# Designing a minibinder for a cupin domain protein

The target is a cupin type-2 domain-containing protein from a Gammaproteobacteria bacterium.

Target sequence: MKTTESLLTIAALALSMVLPSTAQAEGGVRHLFNINTVTDELKEIVPGQLFMRFWHGRDISVGVFRMVRNEQGHFPGKINRHGEEVAICTEGRLQMEIEGKTYFFGEGEVMIIPPQMPHTGTCLSDACTLVSWFTPDRTDEWGAEGNDDPELKFLDKSAE

Starting binder: MKIKLVRNKADIGHYIVTEDGKVVFIGDDMVVPISEDLIMNLEKGEKLFEFYEKVKDKFYSEAKKPGEEVEVELSEEEGEELRKILNS

This is the structural model for those sequences.
Amino acid sequence: MKTTESLLTIAALALSMVLPSTAQAEGGVRHLFNINTVTDELKEIVPGQLFMRFWHGRDISVGVFRMVRNEQGHFPGKINRHGEEVAICTEGRLQMEIEGKTYFFGEGEVMIIPPQMPHTGTCLSDACTLVSWFTPDRTDEWGAEGNDDPELKFLDKSAE
Amino acid sequence: MKIKLVRNKADIGHYIVTEDGKVVFIGDDMVVPISEDLIMNLEKGEKLFEFYEKVKDKFYSEAKKPGEEVEVELSEEEGEELRKILNS
């Protein structure tokens, strides 16, 4: 039956495309990447709504964060406290609360958040993308995934 | 107090599911009030961070692998603290 075989072929292809678990290991230092092409590499923290991943240098980490409002227009927000952060919004419009003050920032705008200063964050548009740099690096909090590549030759914290 | 505890697959923290269906993610540096009936602010977030510091060793010992789901009995004191934060 040609129709039955076609349905099985389509299903097999769809499963193959949905299960990129065999995507290339991102171990080791990734010297160059594009924010727009790494969104499929982000880890899902809230299904369909909050995706994030870090890449680590020796002293600084870069994080990419994707936030998506659901069909009801809801995003849960998040509360964070970590080392010093420099964040730029690359897509959408965000709201952040720091020390009782509310800040709104959109594409191209930068926030500097001192170490250990609690802050909220939520996405006000349909989707938001935030790129942040953190110091010290966040390997201890977020694991060295991507930095555990056997070809990672210059990240040796024990040499400090 | 009984909760469902889920160790995050990226190993960055835990999801807590209460008997009345509230869902929150808590890690060392991030809190996400996942269920829509949670009203969270900086003060409640800080209280959850402090709570997590008290229980995280227990949580990692109960859910031994990333992605694992287990039922955990919180002590009377732990349960009351969590209930107060989530329902305030």

Nothing here rests on binding measurements; every structure and every effect is predicted.

## Around target Val46 and Ile79

The first variant is I34V, in a binder loop where Ile34 rests against target Val46. After this substitution, the predicted affinity is lower. Val34 still reaches Val46, but binder Ile12 loses target Ile45 and binder Met30 loses target Leu50. The shorter side chain may let the surrounding packing loosen.

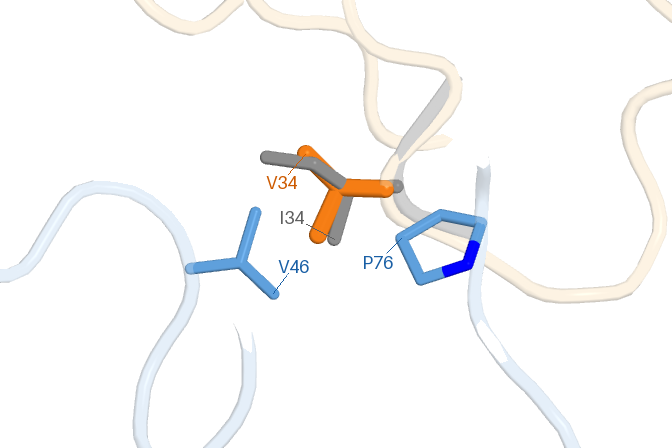
I34V beside target Val46 and Pro76, with the old side chain in gray, the new one in orange and target residues in blue. Throughout, dashed lines are the polar contacts of just the one model drawn; the text follows the consensus of the predictions, so the two can differ.

F49K changes the binder's first helix, where Phe49 lies against target Ile79, Asn80 and Arg81. Here's what it does in the model: it lowers affinity sharply. No reliable binding arrangement emerges. Lysine probably suffers both from giving up a broad nonpolar surface and from bringing positive charge toward Arg81.

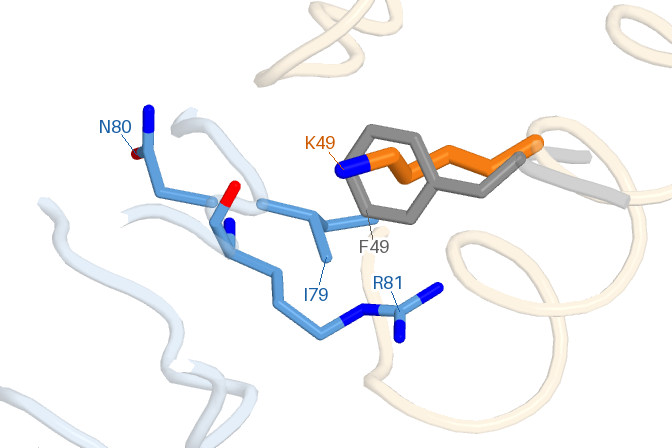
F49K with target Ile79, Asn80 and Arg81.

Next comes I12Q+M30N+E36L. Binder Ile12 touches target Ile45 and Trp142, Met30 sits among target Leu50, Met52, Lys78 and Asn80, and Glu36 hydrogen-bonds to target Asn70 while leaning on His74. Under these substitutions, computed affinity moves steeply downward, and the binder's placement becomes uncertain. Turning two nonpolar contacts polar is a plausible cause, though the effects cannot be separated.

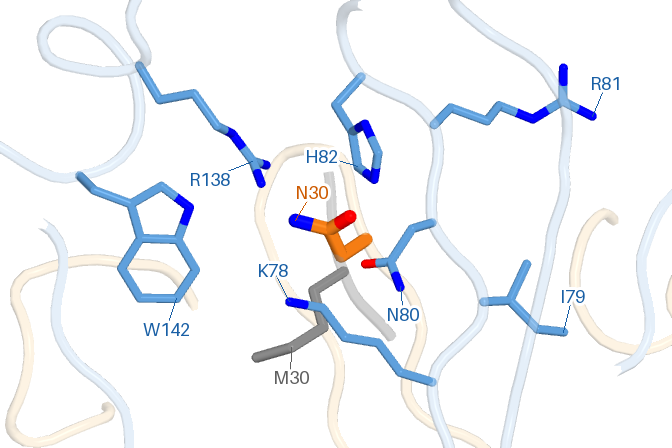
M30N with target Lys78, Ile79, Asn80, Arg81, His82, Arg138 and Trp142.

## The Pro118 patch and the Ile45 strand

In D28N+P33H+L42I, the binder's original Asp28 grazes target Arg81, Pro33 meets target Pro76, and Leu42 nestles against target Glu97, Pro118, His119 and Thr120. After the substitutions, predicted affinity is much lower.

Asn28 has no lasting contact, His33 forms a backbone hydrogen bond with target Gly77, and Ile42 shifts toward target Ile79, away from His119 and Thr120. Despite some added packing, the binder loses hydrogen bonds to target Ile45 and Asn80. The interface seems to have shifted, with no single substitution clearly responsible.

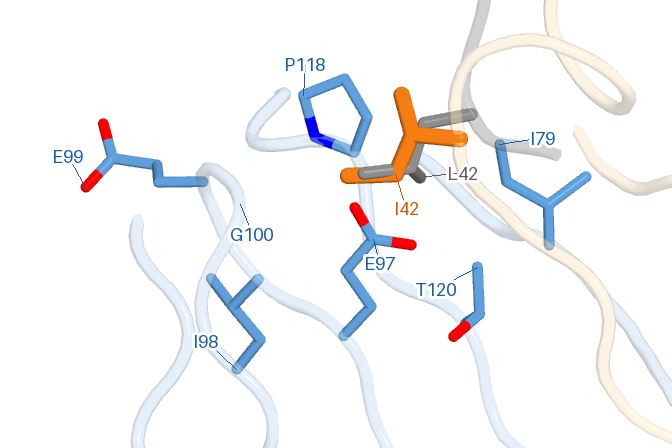
L42I with target Ile79, Glu97, Ile98, Glu99, Gly100, Pro118 and Thr120.

Y15L replaces a tyrosine on the binder's second strand that hydrogen-bonds to the backbone of target Ile45. Here's what that does to modelled affinity: it cuts it severely. Leu15 finds no consistent partner, and binder Asp29 stops packing against target Trp142. Leucine, shorter and lacking a ring, may be poorly shaped to support this edge.

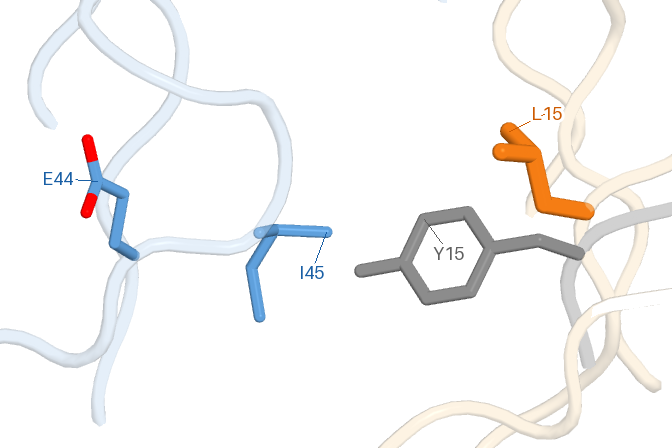
Y15L with target Glu44 and Ile45.

L42I now appears alone, at the helix position facing target Glu97, Pro118, His119 and Thr120. Under this substitution, predicted affinity moves upward, and the variant replaces the starting design as the incumbent. Ile42 keeps the same partners, while binder Glu36 loses its hydrogen bond to target Asn70. The contacts do not explain the gain, though isoleucine's branching may fit the patch better. The earlier triple variant's drop therefore probably involved D28N or P33H.

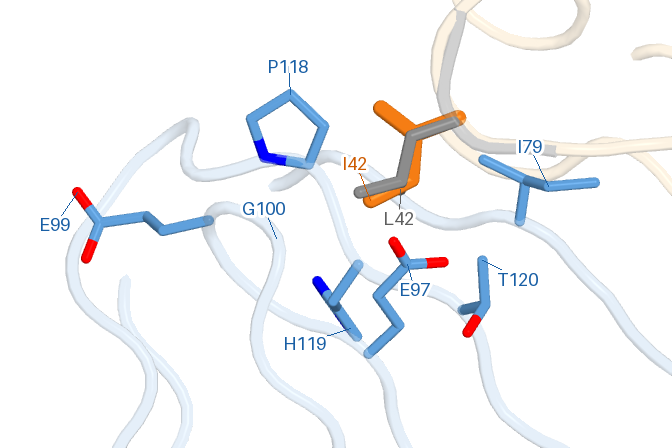
L42I with target Ile79, Glu97, Glu99, Gly100, Pro118, His119 and Thr120.

## The loop facing target Arg138 and Glu141

I26V+D29S+F49L builds on that incumbent. Binder Ile26 has no regular target contact, and Phe49 covers target Ile79 through Arg81. Asp29 forms a salt bridge with target Arg138, a hydrogen bond with Trp142, and backbone hydrogen bonds with Asn80 and Arg81. After these substitutions, computed affinity is higher, and all three carry forward.

Ser29 keeps those backbone bonds, touches target His82 and hydrogen-bonds to both Arg138 and Glu141. Leu49 contacts only Arg81, Val26 stays out of the interface, and binder Met40 loses target Ile79. Aspartate sat near the like-charged Glu141 in the starting design, so neutral serine may relieve repulsion, although this variant cannot prove it.

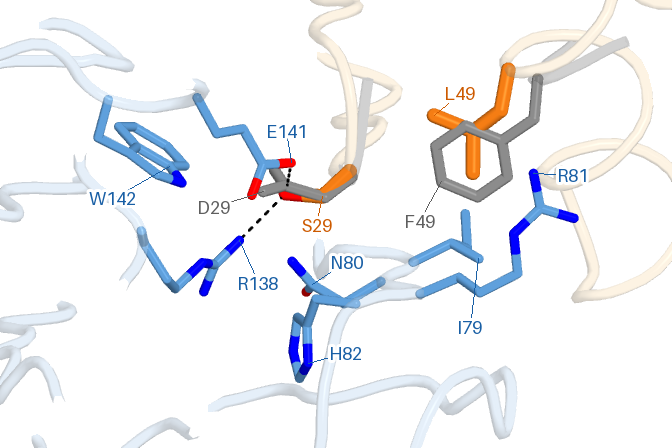
D29S and F49L with target Ile79, Asn80, Arg81, His82, Arg138, Glu141 and Trp142.

S29D+M30Y+I42L alters that serine network, Met30's seat by target Leu50 and Met52, and Ile42's contact with the Pro118 patch. Here's what the combination does: it greatly lowers predicted affinity, leaving no trustworthy model of the complex. Asp29 and Leu42 were both accommodated in the starting design, so crowding by tyrosine is a suspect, but an unconfirmed one.

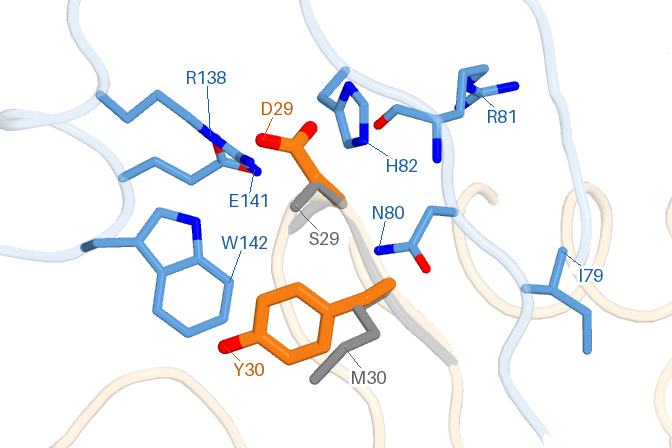
S29D and M30Y laid onto the earlier design's pose, with target Ile79, Asn80, Arg81, His82, Arg138, Glu141 and Trp142.

## Beside target Pro76 and His74

P33L changes a proline on the binder's fourth strand that now only brushes target Pro76, Gly77 and Ile79. Under it, modelled affinity moves far downward. Leu33 makes a backbone hydrogen bond with Gly77, as His33 did, and binder Met40 also reaches Gly77. Meanwhile, binder Ser29 loses its bond to target Asn80 and its contact with His82. Proline may hold the strand in a shape that matters more than an added hydrogen bond.

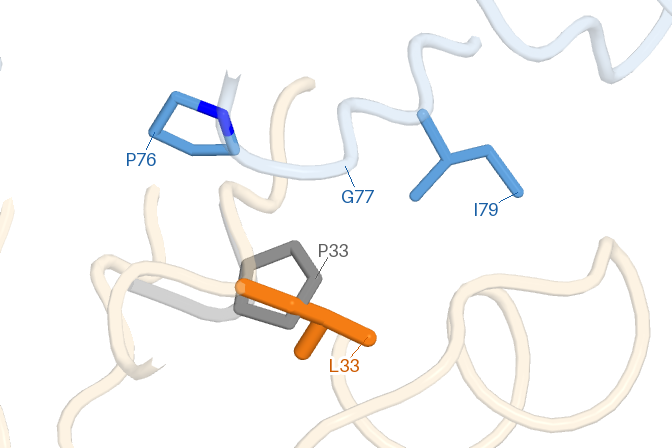
P33L with target Pro76, Gly77 and Ile79.

F25L+E36R replaces binder Phe25, which presses on target Ile45, and Glu36, which lies against target His74. After the pair, predicted affinity is far lower. Arg36 still meets His74, but Leu25 only skims target Ile45 and Val46. Binder Asn8 gains a hydrogen bond to Ile45, while contacts with target Lys43, Val46 and His82 disappear elsewhere. Either the lost ring or the reversed charge could be responsible.

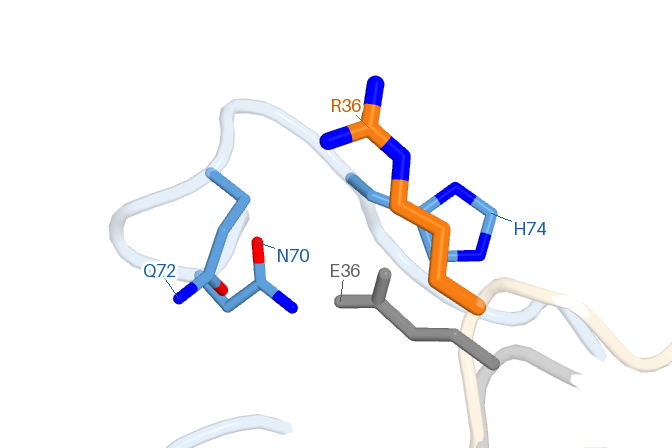
E36R with target Asn70, Gln72 and His74.

## Around target Arg81 and back to Ile45

S29D+E46K changes the binder serine that bridges target Arg138 and Glu141, along with binder Glu46, which forms a salt bridge with target Arg81 and touches Pro118. Here's what the model says this does: it lowers affinity drastically. The binder has no dependable position. Each substitution would place like charges together, aspartate near Glu141 and lysine near Arg81.

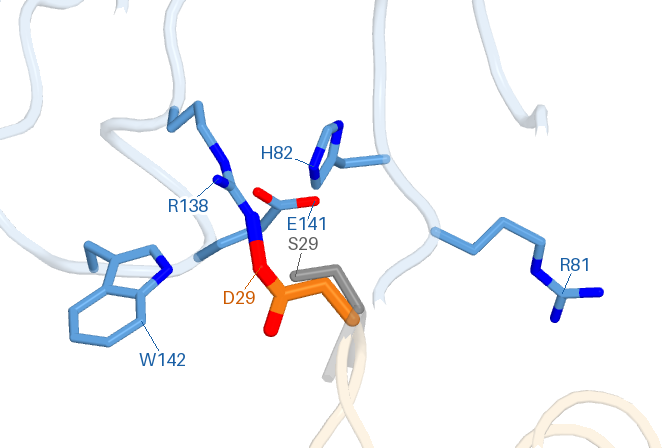
S29D with target Arg81, His82, Arg138, Glu141 and Trp142.

E46L+E50Q neutralizes the same Glu46 and binder Glu50, which lies just within reach of target Arg81. Under these substitutions, expected affinity moves sharply downward, again without a credible docked structure. Arg81 likely needs an acidic partner on this helix.

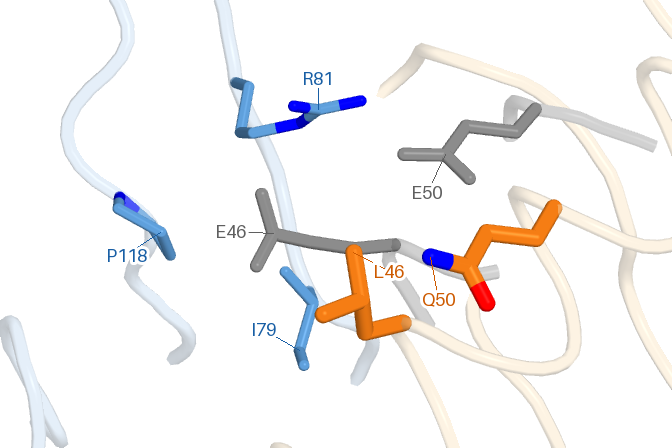
E46L and E50Q with target Ile79, Arg81 and Pro118.

In F25M+V32K+N41Y, the outgoing binder residues are Phe25 on target Ile45, Val32 against target Val46 and Pro76, and Asn41 at the fringe of target Ile79. After the substitutions, predicted affinity is much lower and the binding geometry is unresolved. Lysine on a nonpolar patch could be costly, as could losing the phenylalanine ring, but neither is tested alone.

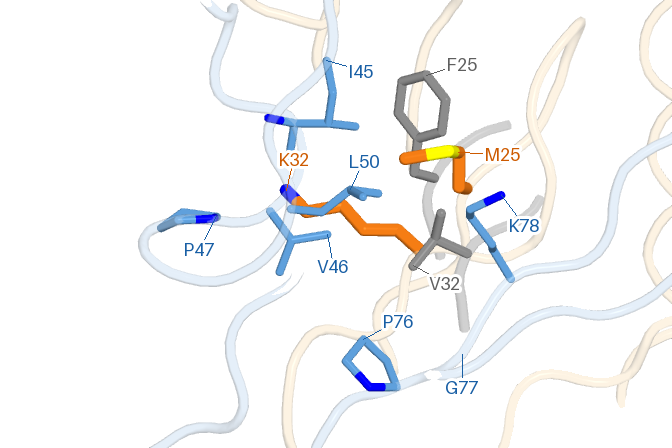
V32K and F25M laid onto the earlier design's pose, with target Ile45, Val46, Pro47, Leu50, Pro76, Gly77 and Lys78.

V31A+E46D shortens two binder side chains. Val31 both packs against target Ile79 and pairs with its backbone, while Glu46 engages target Arg81 and Pro118. Here's what the shortening does: it lowers computed affinity. Asp46 retains the salt bridge and the Pro118 contact, and binder Pro33 settles against target Pro76. Ala31 keeps the backbone bond but loses the side-chain packing, which is the more visible explanation.

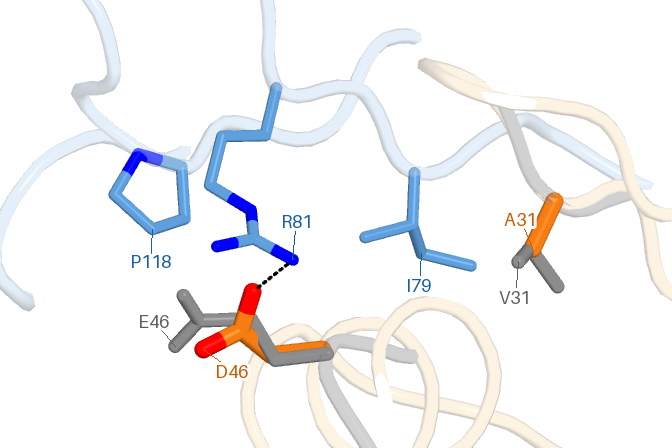
E46D and V31A with target Ile79, Arg81 and Pro118.

Y15H+V31S+L49R replaces binder Tyr15, which bonds to and rests on target Ile45, Val31 on target Ile79, and Leu49 on target Arg81. Under this combination, predicted affinity moves far downward, and no convincing complex forms. All three positions become more polar, and Arg49 repeats the positive charge of F49K, so several penalties may add up.

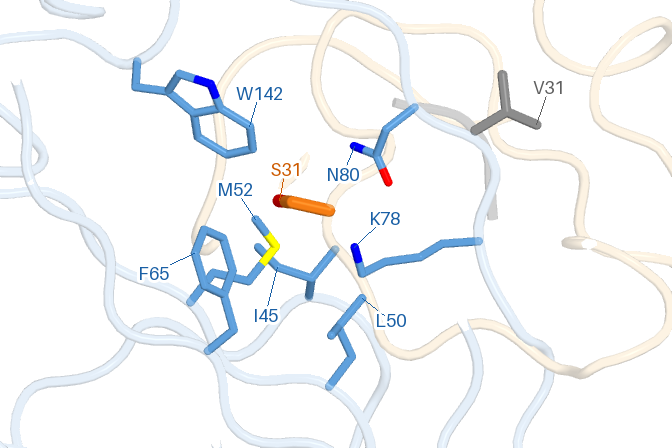
V31S laid onto the earlier design's pose, with target Ile45, Leu50, Met52, Phe65, Lys78, Asn80 and Trp142.

Y15F+E50D removes the binder hydroxyl that bonds to target Ile45 and shortens the glutamate that grazes target Arg81. After these substitutions, predicted affinity is higher, and the variant becomes the incumbent.

Asp50 forms a salt bridge with Arg81, a plausible source of the gain, though it is not isolated. Phe15 only lightly touches target Ile45 and Pro47, and binder Ile12 loses Ile45, but binder Asn8 now hydrogen-bonds to that residue's backbone. The tyrosine hydroxyl thus seems dispensable here, suggesting that Y15L suffered at least partly from losing the ring.

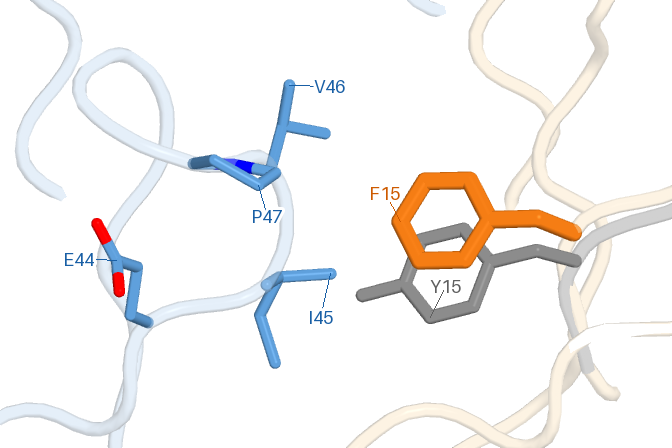
Y15F with target Glu44, Ile45, Val46 and Pro47.

## What this target wants

The best design overall carries Y15F+I26V+D29S+L42I+F49L+E50D. Its modelled interface is confident, and its predicted affinity is far above that of the starting binder.

Final binder: MKIKLVRNKADIGHFIVTEDGKVVFVGDSMVVPISEDLIMNIEKGEKLLDFYEKVKDKFYSEAKKPGEEVEVELSEEEGEELRKILNS

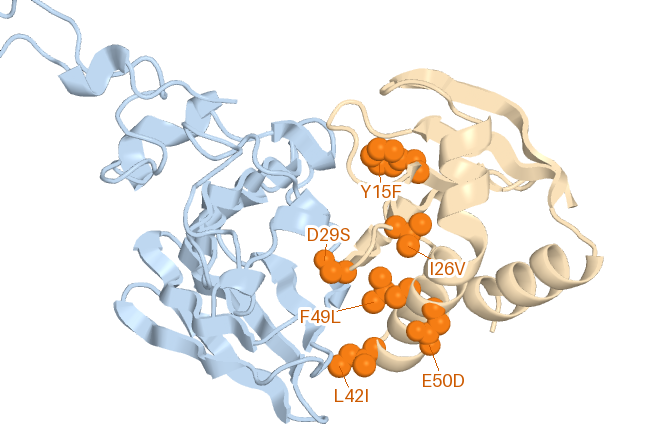
The final complex, with the target in pale blue, the binder in pale orange and side chains that differ from the start as orange spheres.

The predictions favor a nonpolar binder strand running along target Pro76 through Asn80. Met30 fills the site by target Leu50 and Met52, Val31 pairs with and covers Ile79, Val32 meets Val46 and Pro76, and Pro33 appears to maintain the shape. On either side, they favor isoleucine at binder positions 34 and 42, and aromatic rings at 15 and 25 near target Ile45.

Charge is predicted to matter locally. Target Arg81 suits acidic residues at binder positions 46 and 50, with a nonpolar residue at 49. Between target Arg138 and Glu141, small, neutral Ser29 can hydrogen-bond to both.

The predictions discourage positive charge near Arg81, polar or undersized side chains on the nonpolar strand, and replacing Pro33. Many of these preferences come from combined substitutions, so they are less certain than those tested singly: I34V, F49K, Y15L, L42I and P33L.